Scientist: The target is a bacterial cysteine methyltransferase, possibly just one domain of it: MSREPSRKIKDKVLNAVNQIPYGNVVTYGMVGDHVGLIARTVGWIMASLNDEEMKKVPWHRVVGAGGTIPAIKYGFRGQVQIDRLIKEGFKQKNNRVIVEDKYYLW

The starting design is a 72-residue minibinder: MSLVDEMERQVREFVADLRRVAPEEAERYRAQFEAKLAEARADPEAYERRLREYRDQPGGFIGFLMAELAAQ

Predicted complex (target, then binder):
């Protein structure tokens, strides 16, 4: 390990998210456990992504507990997320995606 | 509670959590976010519309503050 402790936490979160393969998801809490943050802080960081950052990482593969899509209440971003997950093989039930055994473990 | 007061609360929560794993970065965010908080307190009318919009976004006021840093 040679990285300085002052490196951008956003980069740590984005690197973790970028490792989630097609057809898998993690929760905000799982990202938090991986990088040392609570779920709410991960959510704030994820929501702060600009358009270029959003193009570079599979942000849609990060969901709420139980497959919830918190972004659904904030307009079209939540629908984009659901649509992408459906294309990856997830099924929607109510306002959730059904995850079953598709949680990624780093 | 004012919008700026809620923004300050979110800053404190964010910094406290980040401090546990990246104390130097947490301090840099604290300093930058506190400077913007001071600007908003000094001229709340100039910020009210944007703060109302960000309050209703997933990133909340942390999202607002991050956007402000990116613009600097």
């Amino acid at each position: 390990m040679s990285r300085e402790p002052s490196r951008k936490i956003k980069d740590k979160v984005l690197n973790a998210v970028n490792q989630i393969p097609y057809g898998n998801v993690v929760t905000y809490g799982m990202v938090g456990d991986h990088v040392g943050l609570i779920a709410r802080t991960v959510g704030w960081i994820m929501a702060s992504l600009n358009d270029e950052e959003m193009k570079k990482v599979p942000w849609h593969r990060v969901v709420g507990a139980g497959g919830t899509i918190p972004a659904i209440k904030y307009g079209f971003r939540g629908q984009v997320q659901i649509d992408r997950l459906i294309k990856e093989g997830f099924k929607q039930k109510n306002n959730r995606v059904i995850v079953e055994d598709k949680y990624y473990l780093w | 509670m004012s919008l700026v007061d809620e923004m300050e609360r979110q800053v404190r929560e964010f910094v406290a959590d980040l401090r546990r794993v990246a104390p130097e970065e947490a301090e840099r965010y604290r300093a930058q976010f506190e400077a913007k908080l001071a600007e908003a307190r000094a001229d709340p009318e100039a910020y009210e519309r944007r703060l109302r919009e960000y309050r209703d976004q997933p990133g909340g006021f942390i999202g607002f503050l991050m956007a402000e840093l990116a613009a600097q």

How does it sit?

Colleague: All structures and binding outcomes here are computed, not measured. Residues are the binder's unless I assign them to the target. Helix 1 lays Gln10, Glu13 and Phe14 against target Trp44, joined by Ile62 from helix 4. Asp17 hydrogen-bonds to target Thr41, while Leu18 and helix 2's Glu25 meet target Ile9.

Scientist: With that as the current lead, what does Phe14Asn+Glu25Pro do?

Colleague: Predicted affinity decreases sharply, and no reliable pose emerges. Asparagine removes a ring that rests on target Thr41, Trp44 and Ile45. Proline removes a side chain bonded to target Ile9's backbone and may distort helix 2. Either could be responsible.

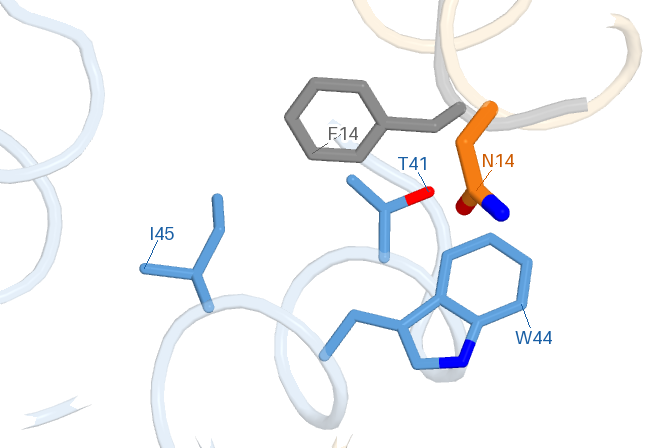
Phe14Asn, with the old side chain gray, the new one orange, and target Thr41, Trp44 and Ile45 blue. In every panel, a dashed line is a polar contact in that particular model; the text follows the consensus of the predictions, so the two can differ.

Scientist: And Phe14Gly+Gln57Lys+Ile62Leu?

Colleague: The predicted effect is strongly negative, with the placement uncertain. Loop residue Gln57 only grazes target Tyr74, so disturbing two partners of target Trp44 seems the likelier cause.

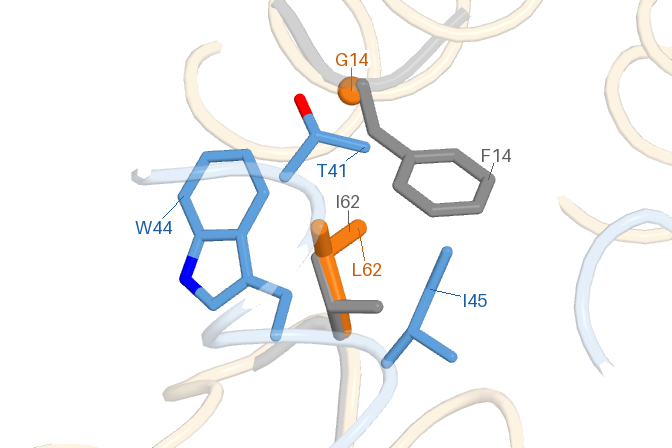
Phe14Gly+Ile62Leu beside target Thr41, Trp44 and Ile45.

Scientist: What about Glu13Gln+Arg28Tyr?

Colleague: It is predicted to diminish binding greatly, leaving no dependable pose. Neutral glutamine cannot keep Glu13's salt bridge to target Arg40, which probably matters more than Arg28's faint contact with target Ser6.

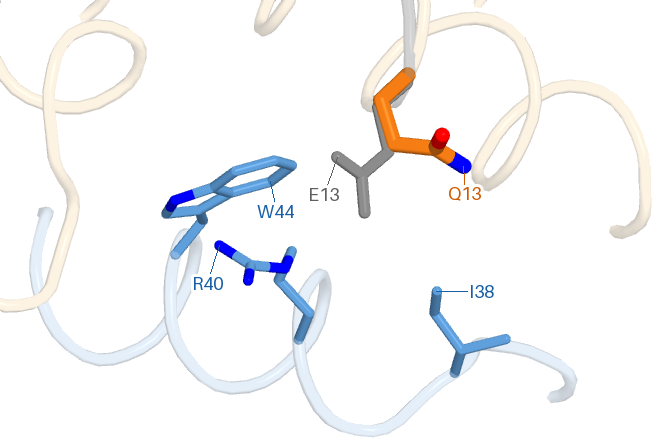
Glu13Gln with target Ile38, Arg40 and Trp44.

Scientist: How does Glu24Gln+Tyr29Met fare, in helix 2?

Colleague: Predicted affinity decreases. Position 24 has no lasting target contact either way, and Met29 rests on target Ser6, whereas tyrosine skims target Ile9. Contacts with target Pro5 also appear, so the interface doesn't explain the decline.

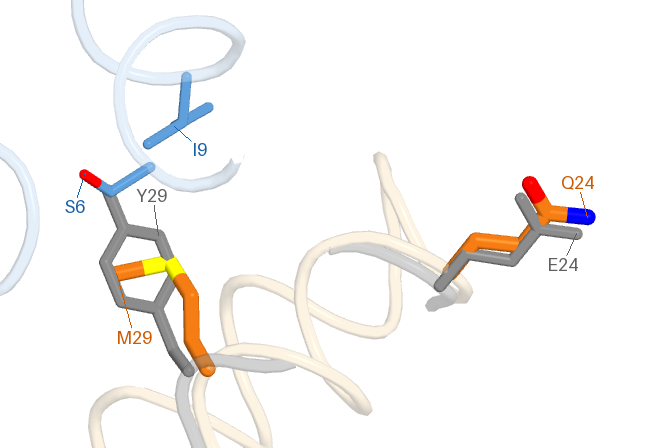
Glu24Gln+Tyr29Met with target Ser6 and Ile9.

Scientist: And Asp17Tyr+Leu18Ile+Glu24Arg?

Colleague: The predicted effect is negative. The binder sits differently, with Tyr17 on target Phe76, Ile18 brushing target Val80 and Arg24 unengaged. Losing Asp17's hydrogen bonds to target Thr41 and the target Ile38 backbone may release the original pose.

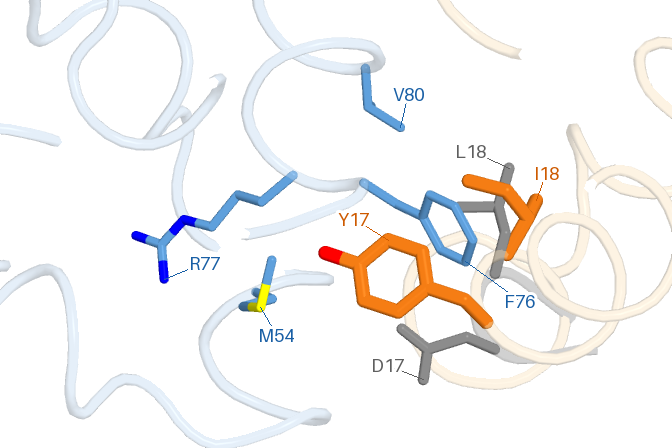
Asp17Tyr+Leu18Ile with target Phe76, Arg77 and Val80.

Scientist: What happens with Ala22Met+Pro58Lys, both in loops?

Colleague: This candidate is predicted to boost binding greatly and becomes the current lead. Met22 reaches target Lys8 and Ile9, where alanine has no steady contact, and Glu25 gains a hydrogen bond to target Ser6. Lys58 only skims target Asn50, Asp51 and Tyr74, giving up proline's packing on that tyrosine. Methionine's reach plausibly helps, though neither replacement is isolated.

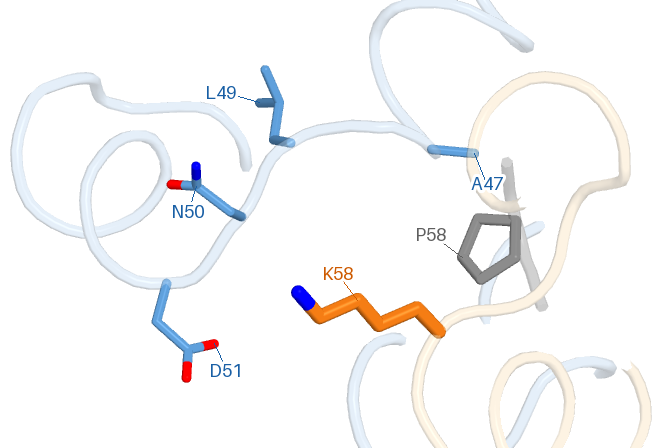
Pro58Lys near target Asn50 and Asp51.

Scientist: What about Glu25Ser+Ala70Asp?

Colleague: Predicted affinity decreases steeply, and the pose is unresolved. Serine is probably too short to reproduce Glu25's hydrogen bonds to target Ser6 and the backbone of target Lys8 and Ile9. Ala70 hardly meets target Pro5, but adding charge there could also contribute.

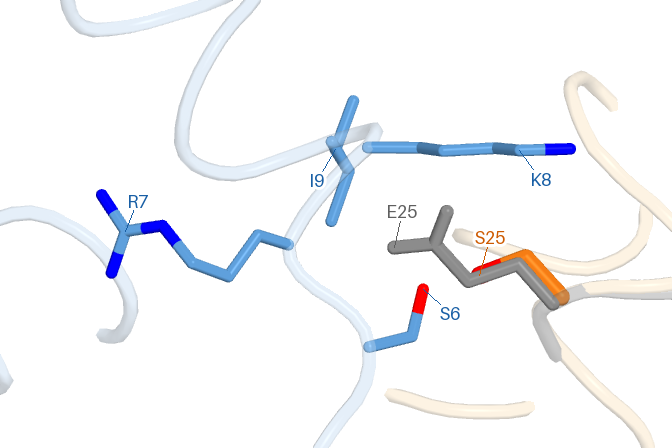
Glu25Ser beside target Ser6, Lys8 and Ile9.

Scientist: And Gln10His+Ile62Val?

Colleague: A large negative effect is predicted, without a trustworthy pose. Both original residues lie against target Trp44, and Gln10 also hydrogen-bonds to it. A rigid histidine and a shorter valine may fit that ring poorly.

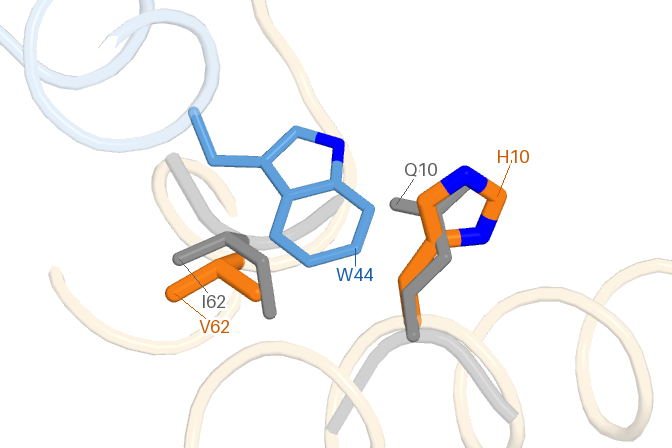
Gln10His+Ile62Val around target Trp44.

Scientist: How does Val21Thr+Arg28Asn do?

Colleague: It is predicted to diminish binding considerably. Thr21 keeps valine's contact with target Gly36 and adds a backbone hydrogen bond, while position 28 stays peripheral. Elsewhere some packing is gained, but Arg20's bond to target Gly36 and Glu25's to target Ser6 disappear. These mixed changes offer no clear cause.

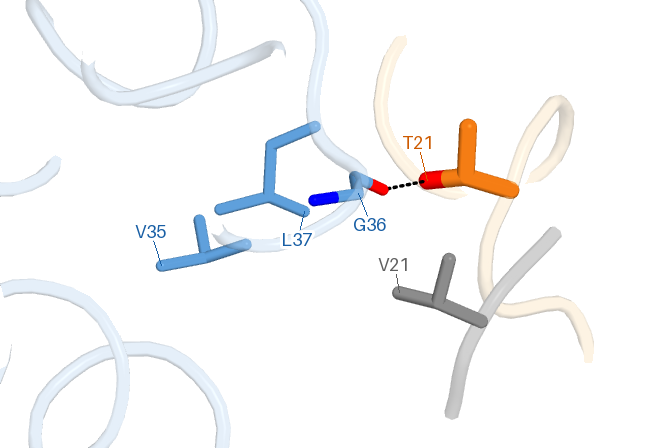
Val21Thr with target Val35, Gly36 and Leu37.

Scientist: And Met22Asp+Gln32Tyr+Lys58Pro?

Colleague: Predicted affinity increases, making this the current lead. Asp22 trades methionine's contact with target Ile9 for a salt bridge to target Lys8. Tyr32 rests on target Pro5, replacing a hydrogen bond to target Arg3's backbone, and the restored Pro58 returns to target Tyr74. Charge pairing and ring packing may both help.

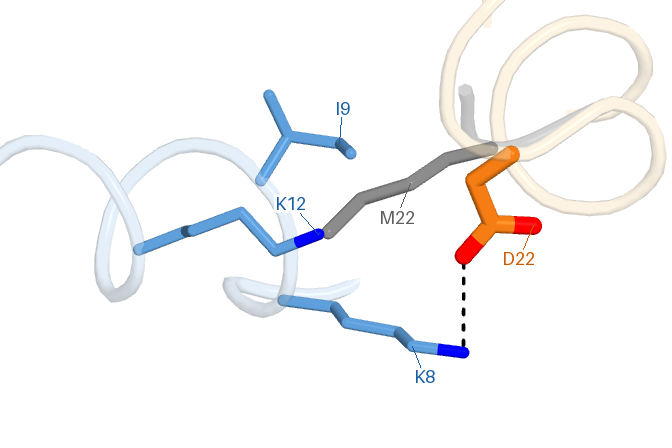
Met22Asp with target Lys8, Ile9 and Lys12.

Scientist: What does Gln10Tyr+Leu18Trp+Gln72Lys do?

Colleague: The predicted effect is heavily negative, and no convincing pose remains. Larger rings may crowd target Trp44 at position 10 and target Ile9 at position 18. The terminal Gln72, which hydrogen-bonds to target Glu4, changes too.

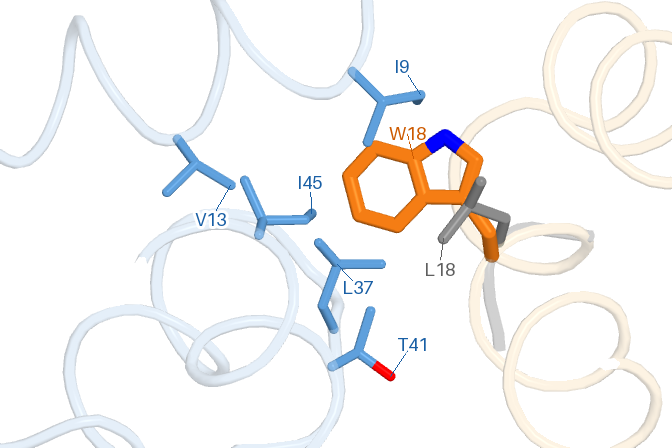
Leu18Trp among target Ile9, Leu37 and Ile45.

Scientist: What about Gln10Glu+Glu25Ser?

Colleague: Predicted affinity decreases greatly. Glu10 stays on target Trp44 and gains a salt bridge to target Arg40. Ser25, however, keeps just a hydrogen bond to target Ser6, losing the packing on target Pro5, Ser6 and Ile9, and Asp22's salt bridge disappears. Those losses seem to dominate.

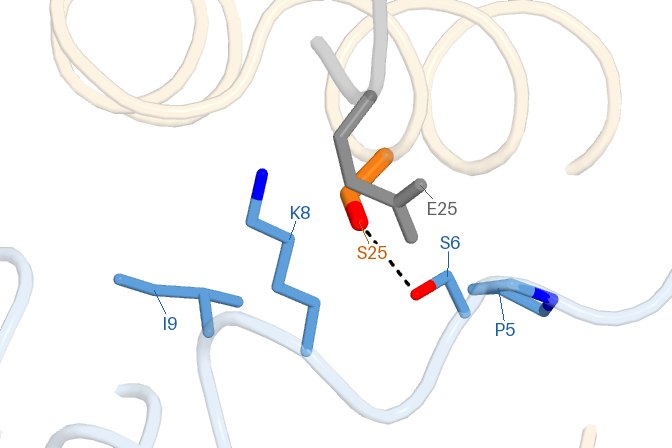
Glu25Ser with target Pro5, Ser6 and Ile9.

Scientist: And Glu25Ala+Gln72Asn?

Colleague: The pair is predicted to diminish binding severely, with no settled placement. Alanine cannot make Glu25's hydrogen bonds to target Ser6, and asparagine may fall short of target Glu4.

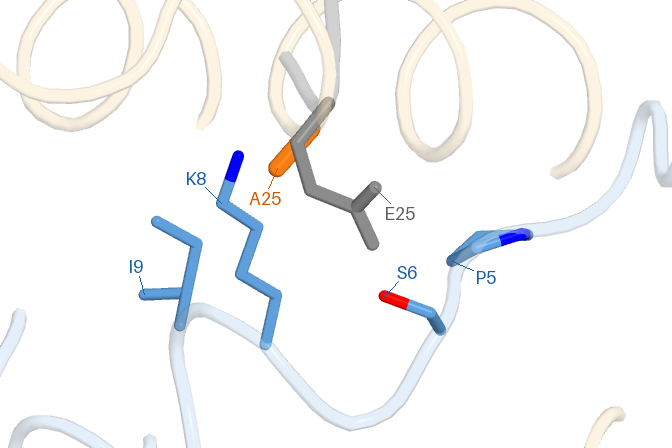
Glu25Ala beside target Pro5, Ser6 and Ile9.

Scientist: How about Arg9Met+Leu18Phe+Arg20Lys, all in helix 1?

Colleague: The predicted effect is strongly negative. Met9 removes a like charge near target Arg40, Phe18 still meets target Ile9, and position 20 stays marginal. Yet Glu25, Arg28 and Gln72 lose contacts with the target's N-terminal loop, perhaps because the bulkier phenylalanine shifts the fit.

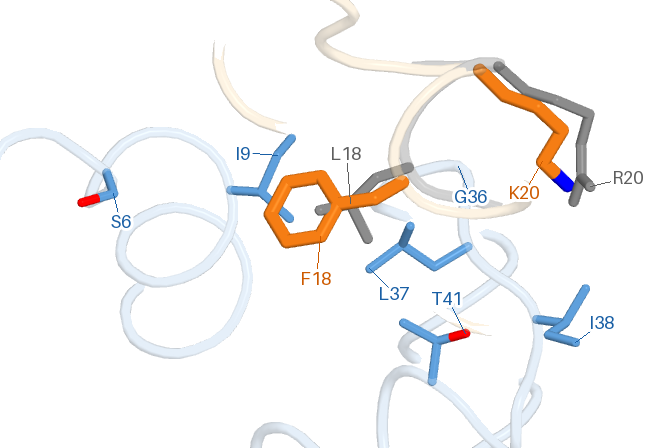
Leu18Phe+Arg20Lys with target Ile9, Gly36 and Ile38.

Scientist: And Glu13Arg+Phe14Ile+Val21Ile?

Colleague: Predicted affinity decreases drastically, and the pose is unreliable. Arg13 would face a like charge in target Arg40, Ile14 offers target Trp44 no ring, and Ile21 adds bulk by target Gly36 and Leu37. Their effects can't be separated.

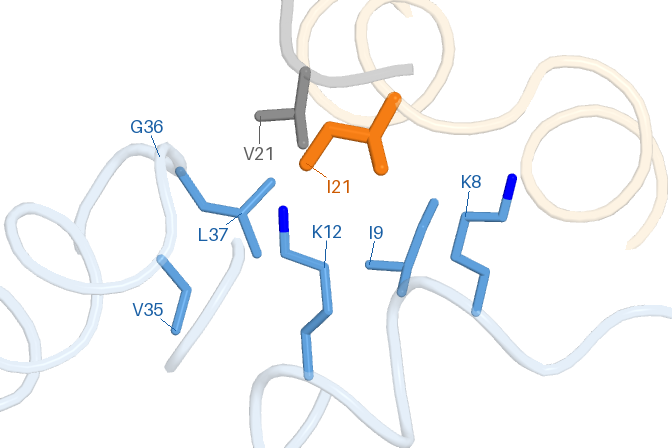
Val21Ile near target Gly36 and Leu37.

Scientist: What does Arg28Ala+Ala70Asp do?

Colleague: The predicted effect is positive, and this becomes the current lead. Previously unengaged, position 70 in helix 4 now forms salt bridges with target Arg7 and Lys10, despite nearby target Glu53. Ala28 leaves target Glu4 but stays on target Arg3 and Pro5, and Glu25 pairs with that arginine. Both replacements plausibly suit this basic region. Ala70Asp also accompanies Glu25Ser in an earlier candidate, suggesting serine is the problem there.

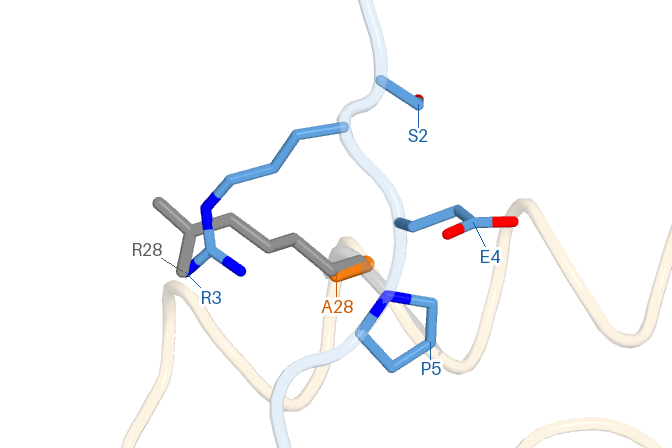
Arg28Ala with target Arg3, Glu4 and Pro5.

Scientist: And Ala28Ser+Met66Ala+Asp70Gln?

Colleague: It is predicted to diminish binding sharply. Neutral Gln70 loses the salt bridges, Ala66 lacks methionine's reach to target Ile45, and Ser28 retains target Pro5 but not Arg3. Glu25's salt bridge goes too, so several losses may add up.

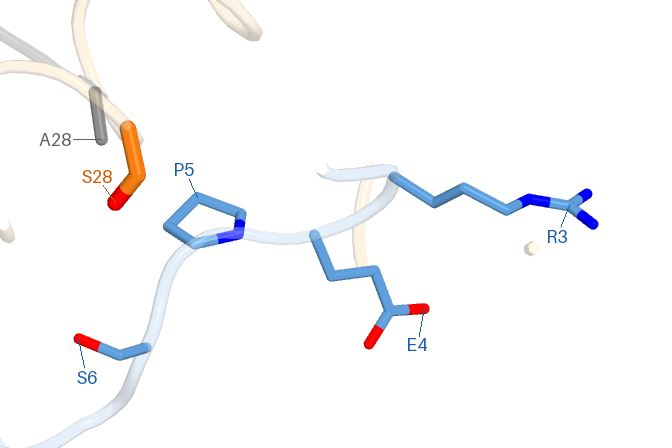
Ala28Ser with target Arg3, Pro5 and Ser6.

Scientist: Which design is best overall?

Colleague: The one carrying Ala22Asp+Arg28Ala+Gln32Tyr+Ala70Asp, with predicted affinity far above the starting design's: MSLVDEMERQVREFVADLRRVDPEEAEAYRAYFEAKLAEARADPEAYERRLREYRDQPGGFIGFLMAELDAQ

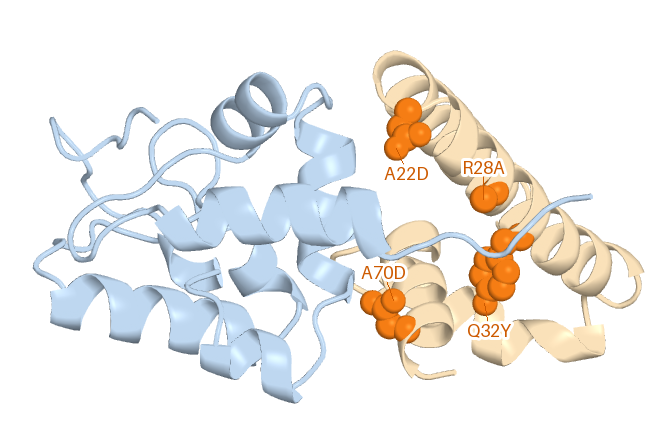
The final complex, with the target pale blue, the binder pale orange and side chains that differ from the start as orange spheres.

Scientist: So what does this target want from a binder?

Colleague: The predictions favor a snug patch around target Trp44 and Ile45, built from aromatic Phe14, aliphatic Ile62, long Met66 and Gln10. Beside it, they favor acidic Glu13 for target Arg40 and hydrogen-bonding Asp17 for target Ile38 and Thr41.

Along the target's basic N-terminal stretch, they favor carboxylates: Asp22 for target Lys8, Asp70 for target Arg7 and Lys10, and the longer Glu25 for target Arg3 and Ser6. Small Ala28 and aromatic Tyr32 cover target Pro5.

They disfavor shortening Glu25, removing Phe14's ring, neutralizing or reversing Glu13, and enlarging Leu18 against target Ile9. Since the replacements come in groups, each preference remains an inference.